# Mutating a minibinder against a LacI/GalR-like sensor domain

The target is a transcriptional regulator LacI/GalR-like sensor domain-containing protein from Paracoccaceae.

Target sequence: MSQSYATDYTFDAGRAEMQRLLAAHPAEAYFCGDDLLAVGALSAIQDTGLTVPGDIGLIGLNDMEMSRWQNIGLTTIRQPVAAMIEAAIDLVVATIETPDRPPETRLFPCQVIERETLRRL

Starting binder sequence: MKISDMTKKEAYKAILKFLSKRAKNGELVIDDDGTIKIRIDLNDFFNDLMEAMNFTGSKSELKDILKEIRDDYFNWSN

All structures and outcomes below are computed predictions, and none has been checked by experiment.

## Leu19Thr/Ser20Tyr/Lys24Tyr/Ile69Phe

This mutant is level by the score with its parent, the starting design, which is kept. In the binder's first helix, Tyr20 gives up serine's hydrogen bonds to target Asp34 and Asn62, but Tyr24 takes them over. Thr19 trades target Gln79 for Ile85, and Phe69 reaches target Ile85 and Ile89. Gains and losses may simply cancel.

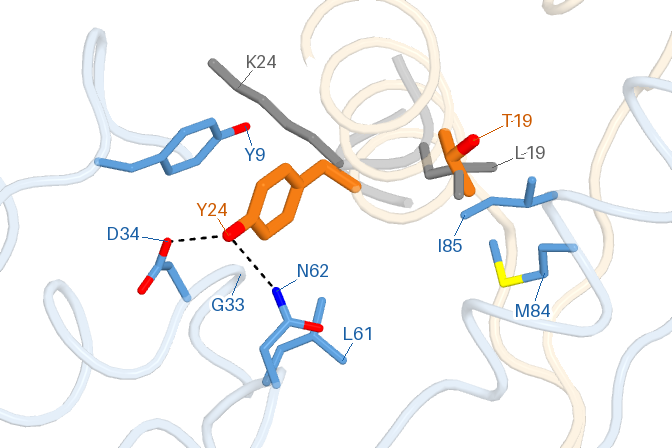
Lys24Tyr and Leu19Thr, with old side chains in gray, new ones in orange, and target residues including Tyr9, Asp34, Asn62 and Met84 in blue. These views use one predicted model apiece and draw its polar contacts as dashes; the discussion ignores those that don't recur across predictions.

## Leu19Gln/Ser20Ala/Phe45Ser/Arg70Asp

The combination underperforms in silico. It cannot be placed reliably on the target, so only the old contacts offer clues. Polar residues replace Leu19 and Phe45, which both covered target Met84, and Ala20 lacks serine's hydroxyl. Asp70 puts a negative charge where arginine paired with target Glu86. Any of these could hurt.

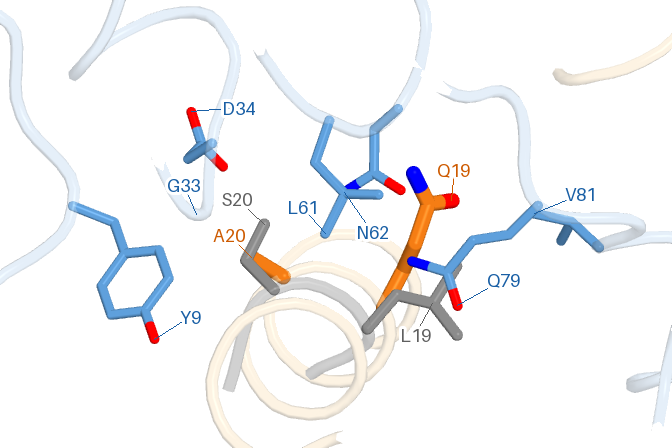
Leu19Gln and Ser20Ala overlaid on the parent's pose, near target Tyr9, Asp34, Asn62 and Gln79.

## Lys21Met/Ser77Asp

These mutations make no appreciable difference in silico and are dropped. Binder residue 21 only grazes target Tyr9 as lysine or methionine, and loop residue 77 has no lasting partner in either form.

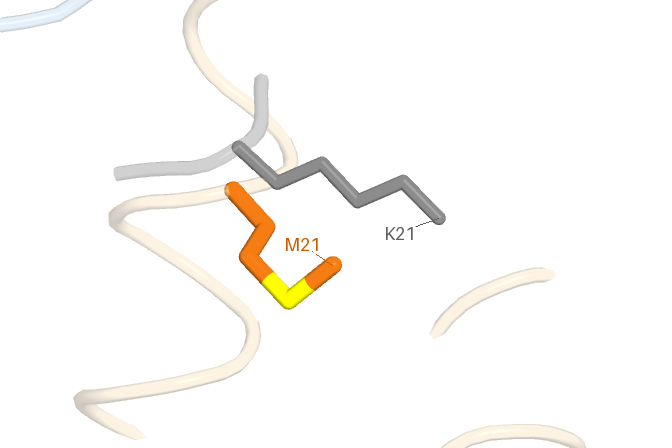
Lys21Met, with no target residue near enough to draw.

## Ile38Ser/Arg39Ala

This pair outperforms the parent in silico by a wide margin and is carried forward. Both residues lie on the binder's second strand, which pairs with a target strand. Ser38 keeps isoleucine's backbone hydrogen bond to target Phe108, but exchanges packing against Phe108 and Cys110 for contact with Met84 and a hydrogen bond to Gln79. Ala39 largely gives up arginine's contacts with target Thr105 and Leu107.

The binder also shifts: its Leu19 reaches target Ile89 and its Lys24 gains a backbone hydrogen bond to target Gln79, while a few other contacts lapse. A small polar residue at 38 may permit better seating, although the two mutations share the credit.

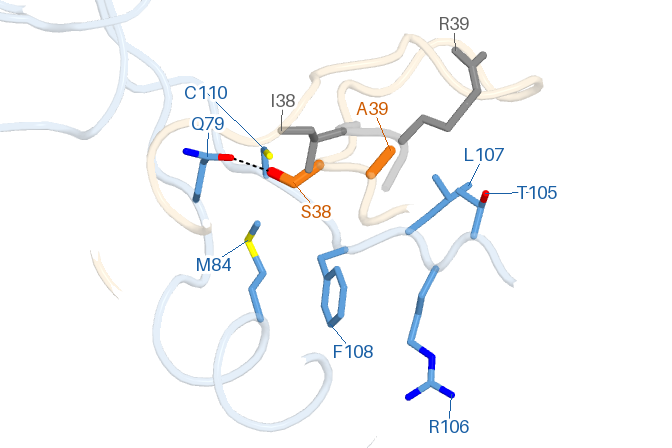
Ile38Ser and Arg39Ala beside target Gln79, Met84, Leu107 and Phe108.

## Leu19Tyr

Leu19Tyr is inferior by the score to the new parent. Leucine lay against target Ile85 and Ile89, whereas tyrosine meets Met84, and binder Lys24 moves from target Gln79 and Val81 to Tyr9. The larger, more polar ring probably fits this aliphatic patch poorly and unsettles the first helix.

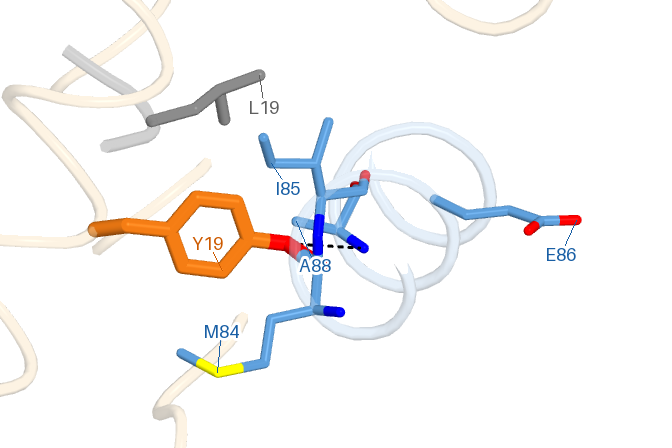
Leu19Tyr with target Met84, Ile85, Glu86 and Ala88.

## Leu19Ile/Ala39Asn

In silico, this mutant underperforms badly. Ile19 keeps target Ile85 but swaps Ile89 for Met84, while Asn39 rests against target Leu107. Binder Lys24 again loses target Gln79 and Val81. That echo of Leu19Tyr suggests leucine's shape matters in this pose, though Asn39 may contribute.

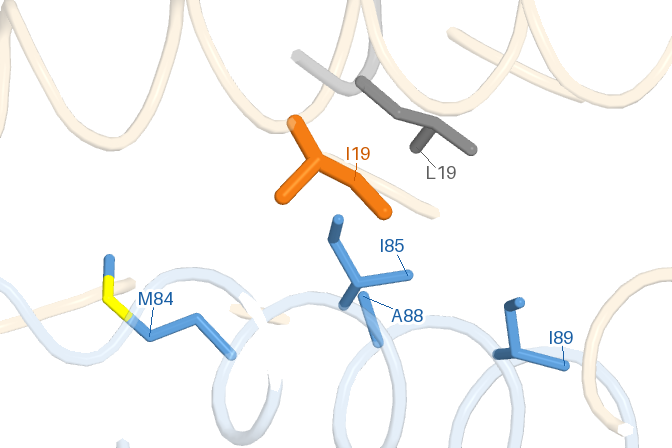
Leu19Ile facing target Met84, Ile85, Ala88 and Ile89.

## Lys67Tyr/Phe74Asn

Together these mutations are inferior by the score. Tyr67, in the binder's third helix, still touches target Val93 but cannot replace lysine's salt bridge to Glu97. Asn74 loses the phenyl ring's contacts with target Ala82 and Ile85. Added contacts with target Ile96 elsewhere apparently do not compensate.

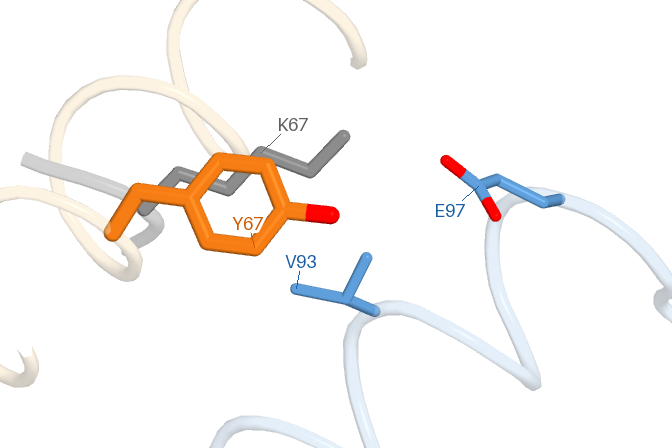
Lys67Tyr next to target Val93 and Glu97.

## Asp31Leu

Asp31Leu roughly ties with the parent in silico and is not retained. The aspartate, on the binder's first strand, only skims target Leu107, and leucine finds no stable partner, so its added hydrophobic surface seems to go unused.

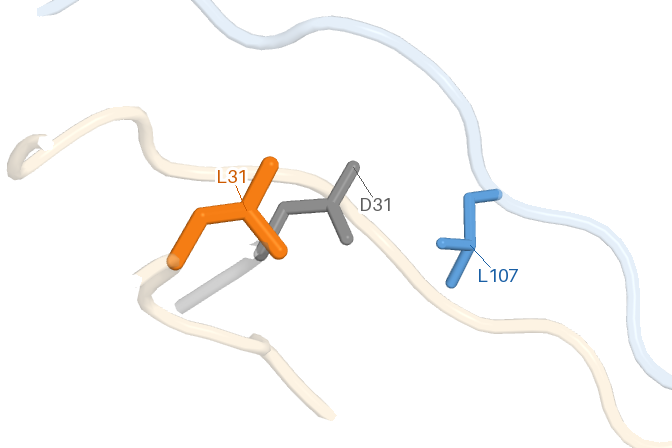
Asp31Leu and target Leu107.

## Ile40Arg/Lys59Arg/Lys63Phe/Leu66Ala

By the score, this mutant is far inferior. No dependable pose emerges, but the parent suggests reasons. Arg40 brings a charge to where isoleucine sat against hydrophobic target Met84 and Phe108. Phe63 cannot form lysine's salt bridge to target Glu97, and Ala66 is probably too short to cover target Ile89, Val92 and Val93. Binder Lys59 had little contact to lose.

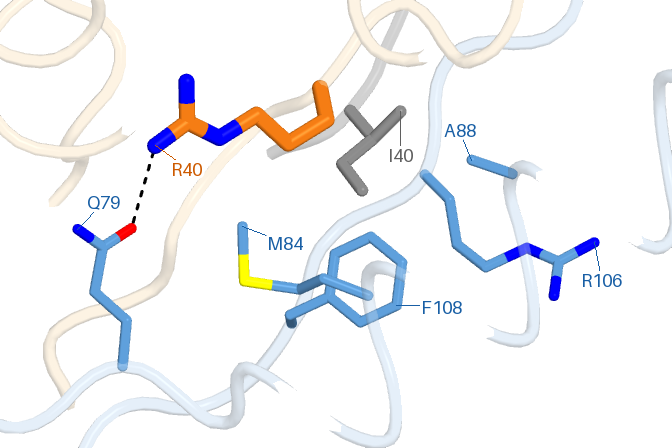
Ile40Arg among target Gln79, Met84, Ala88, Arg106 and Phe108.

## Lys37Arg/Ser38Ile/Leu62Ile/Leu66Val

This set underperforms the parent in silico. Arg37 adds contact with target Leu107, but restoring Ile38 removes the hydrogen bond to target Gln79. The pose shifts, and binder Leu19 leaves target Ile85 and Ile89. Ile62 also loses target Ile96, and Val66 loses target Val92 and Val93. The result fits a role for binder Ser38, but thinner helix packing could equally explain it.

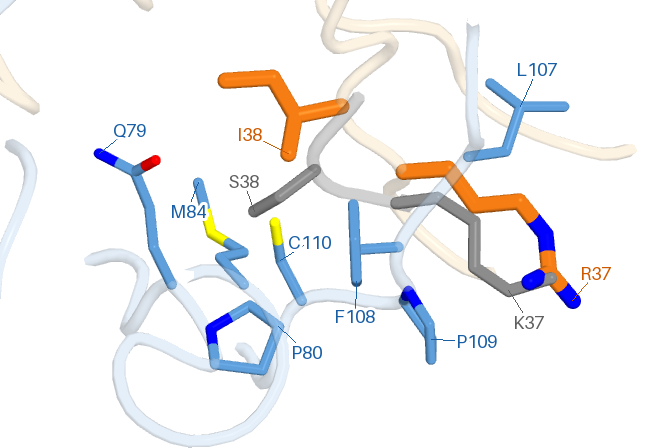
Ser38Ile and Lys37Arg with target Gln79, Met84 and Leu107 through Cys110.

## Lys37Glu

Lys37Glu is on a par with the parent by the score and is set aside. Glutamate keeps lysine's contacts with target Phe108 and Pro109 and adds Leu107. The sign of the charge appears to matter little at this strand position.

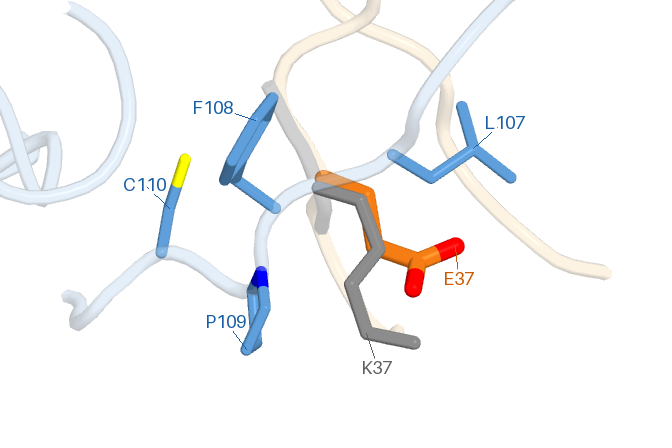
Lys37Glu alongside target Leu107, Phe108, Pro109 and Cys110.

## Ser20Thr/Lys37Val/Ala39Val/Ile40Val

The mutant is superior by the score and becomes the parent. Thr20 and Val39 turn glancing contacts into packing against target Ile85 and Leu107, respectively. Val37 preserves lysine's contacts. Val40 keeps target Met84, Phe108 and the backbone hydrogen bond to Arg106, and adds Ala88.

Valine is β-branched and favors extended conformations, so these valines may steady the pairing strand as well as improve its fit. No mutation here is tested alone.

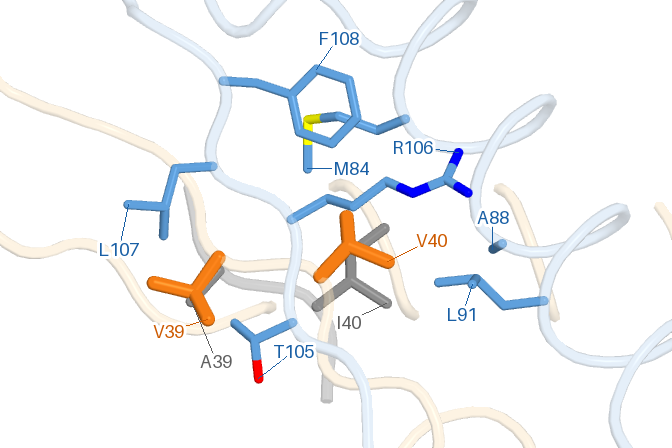
Ile40Val and Ala39Val near target Met84, Ala88, Arg106, Leu107 and Phe108.

## Leu49Met

With Leu49Met the outcome is essentially unchanged in silico, so leucine stays. Either hydrophobic side chain at this site in the binder's second helix merely brushes target Val92.

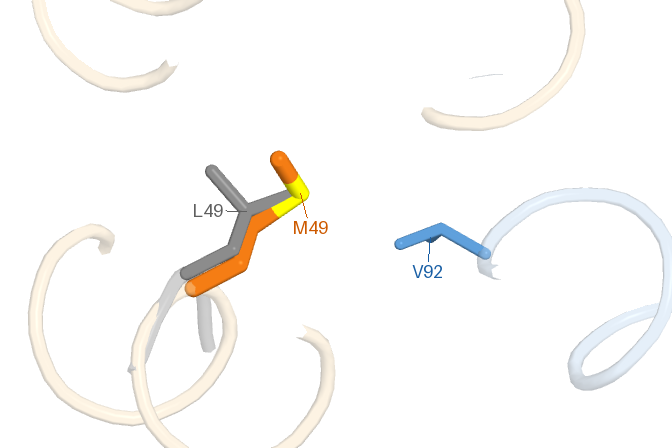
Leu49Met beside target Val92.

## Ala23Val/Ile36Pro/Leu66Tyr/Phe74Met

This combination is inferior by the score. Val23, Pro36 and Tyr66 add contacts with target Ile85, Val112 and Ile96, respectively. However, Met74 loses target Ala82, and binder Leu19 and Leu28 lose target Ile85 and Leu61. Extra bulk at 23 and 66 may displace well-fitted neighbors, so more contact is not automatically better.

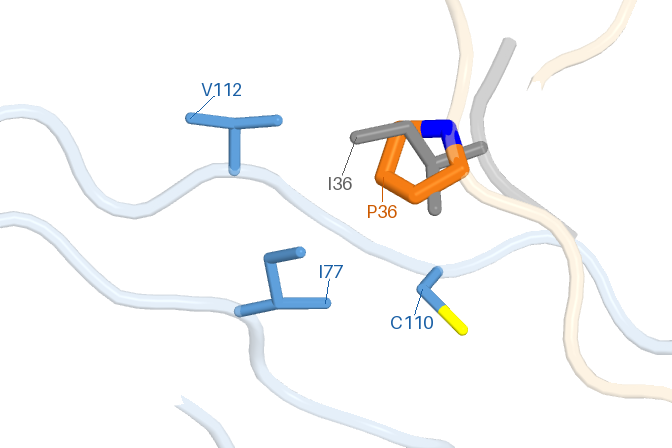
Ile36Pro with target Ile77, Cys110 and Val112.

## Leu49Ile/Lys63Arg

The pair is comparable to the parent by the score and is not adopted. Ile49 loses a marginal contact with target Val92. Arg63 still lies against target Val93, Ile96 and Glu97 but lacks lysine's salt bridge. That bridge may be dispensable, perhaps because binder Lys67 also pairs with target Glu97.

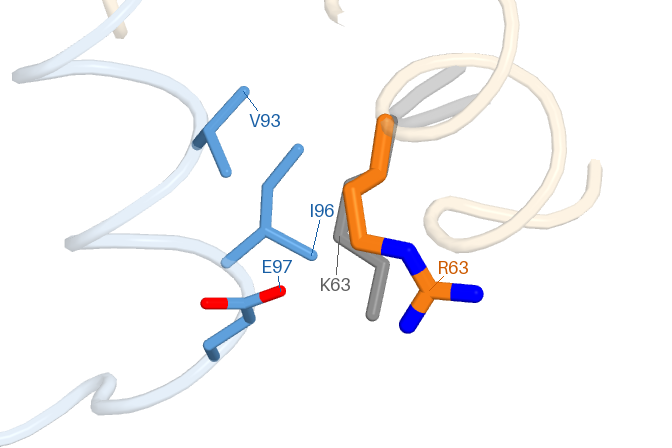
Lys63Arg facing target Val93, Ile96 and Glu97.

## Asn25His

Asn25His outperforms the parent in silico and is kept. Like asparagine, this first-helix histidine rests against target Tyr9, but it also hydrogen-bonds to target Asp34. An imidazole NH is a good donor to a carboxylate, and with no other mutation present, this bond is the likeliest source of the gain.

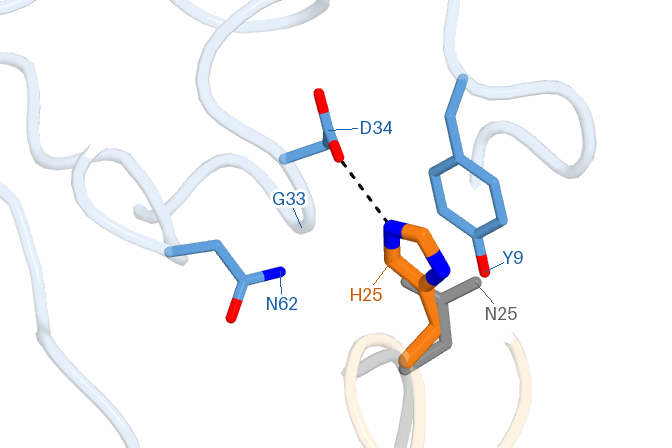
Asn25His among target Tyr9, Gly33, Asp34 and Asn62.

## Ala23Leu/Leu28Met/Phe45Tyr/Arg70Met

This mutant underperforms heavily in silico. Met70 forfeits arginine's salt bridge to target Asp90, and Met28 trades target Phe31 for Ile77. Leu23 spreads from target Met84 onto Ile85 and Ala88, while Tyr45 nearly loses phenylalanine's contact with that same alanine. Crowding there and the missing charge pair are both plausible causes.

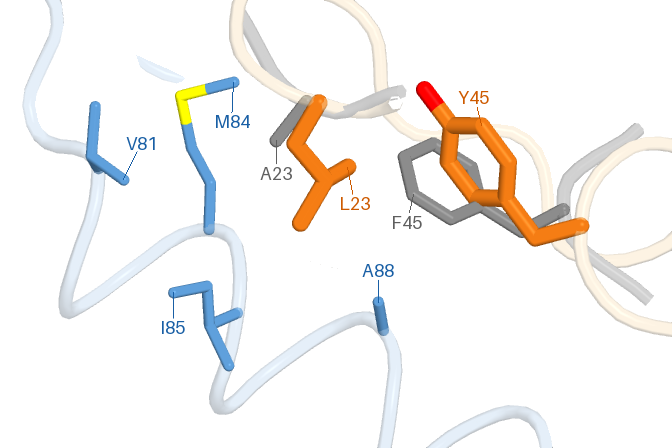
Ala23Leu and Phe45Tyr with target Val81, Met84, Ile85 and Ala88.

## Leu49Asn

By the score, Leu49Asn is inferior. A faint contact with target Val92 disappears, and binder Leu42 stops packing against target Glu104, but these small changes explain little. Since methionine and isoleucine are tolerated, the binder's own fold may need a hydrophobic residue here.

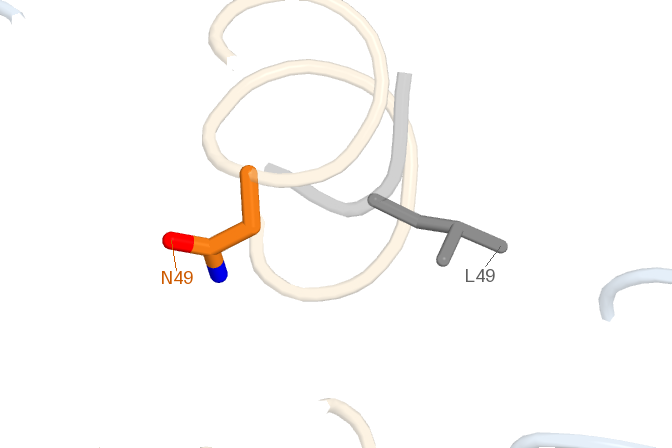
Leu49Asn, with no target residue within drawing distance.

## The final design

The best design carries Ser20Thr/Asn25His/Lys37Val/Ile38Ser/Arg39Val/Ile40Val. It is far superior to the start by the score, and its interface is predicted with confidence.

Final binder sequence: MKISDMTKKEAYKAILKFLTKRAKHGELVIDDDGTIVSVVDLNDFFNDLMEAMNFTGSKSELKDILKEIRDDYFNWSN

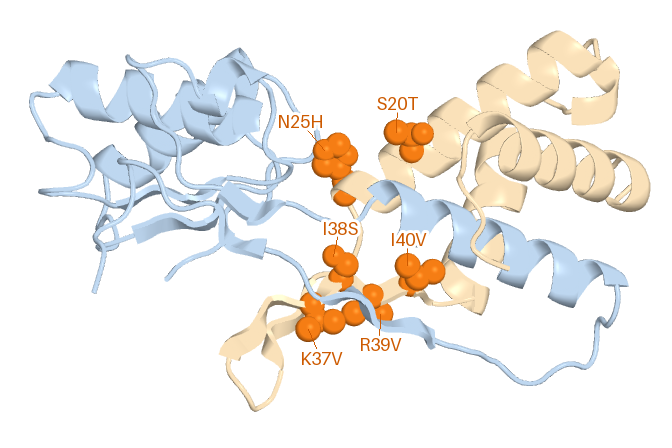
The final complex, with the target in pale blue, the binder in pale orange, and side chains that differ from the start as orange spheres.

## What this target wants from a binder

The predictions favor backbone pairing between binder residues 36, 38, 40 and 42 and target Cys110, Phe108, Arg106 and Glu104. Along this stretch, the preferred combination is a small polar Ser38 facing target Gln79, with valines at 37, 39 and 40.

Over the target helix from Val81 to Glu97, they favor closely fitted hydrophobic side chains: binder Leu19, Ala23, Phe45, Phe46, Leu62, Leu66 and Phe74. Positive charges complete this surface, with binder Arg70 meeting target Asp90, and Lys63 and Lys67 meeting target Glu97. Beside the target's loop residues Tyr9 and Asp34, they prefer a hydrogen-bonding histidine at binder position 25.

Single mutations argue against tyrosine at binder position 19 and asparagine at 49. Less directly, the combined mutants warn against a charge at 40, added bulk at 23, a more polar residue at 45, resizing Leu66, replacing Phe74, or removing the positive charge at 67 or 70. The changes tried at peripheral binder positions 21, 31 and 77 bring no predicted benefit.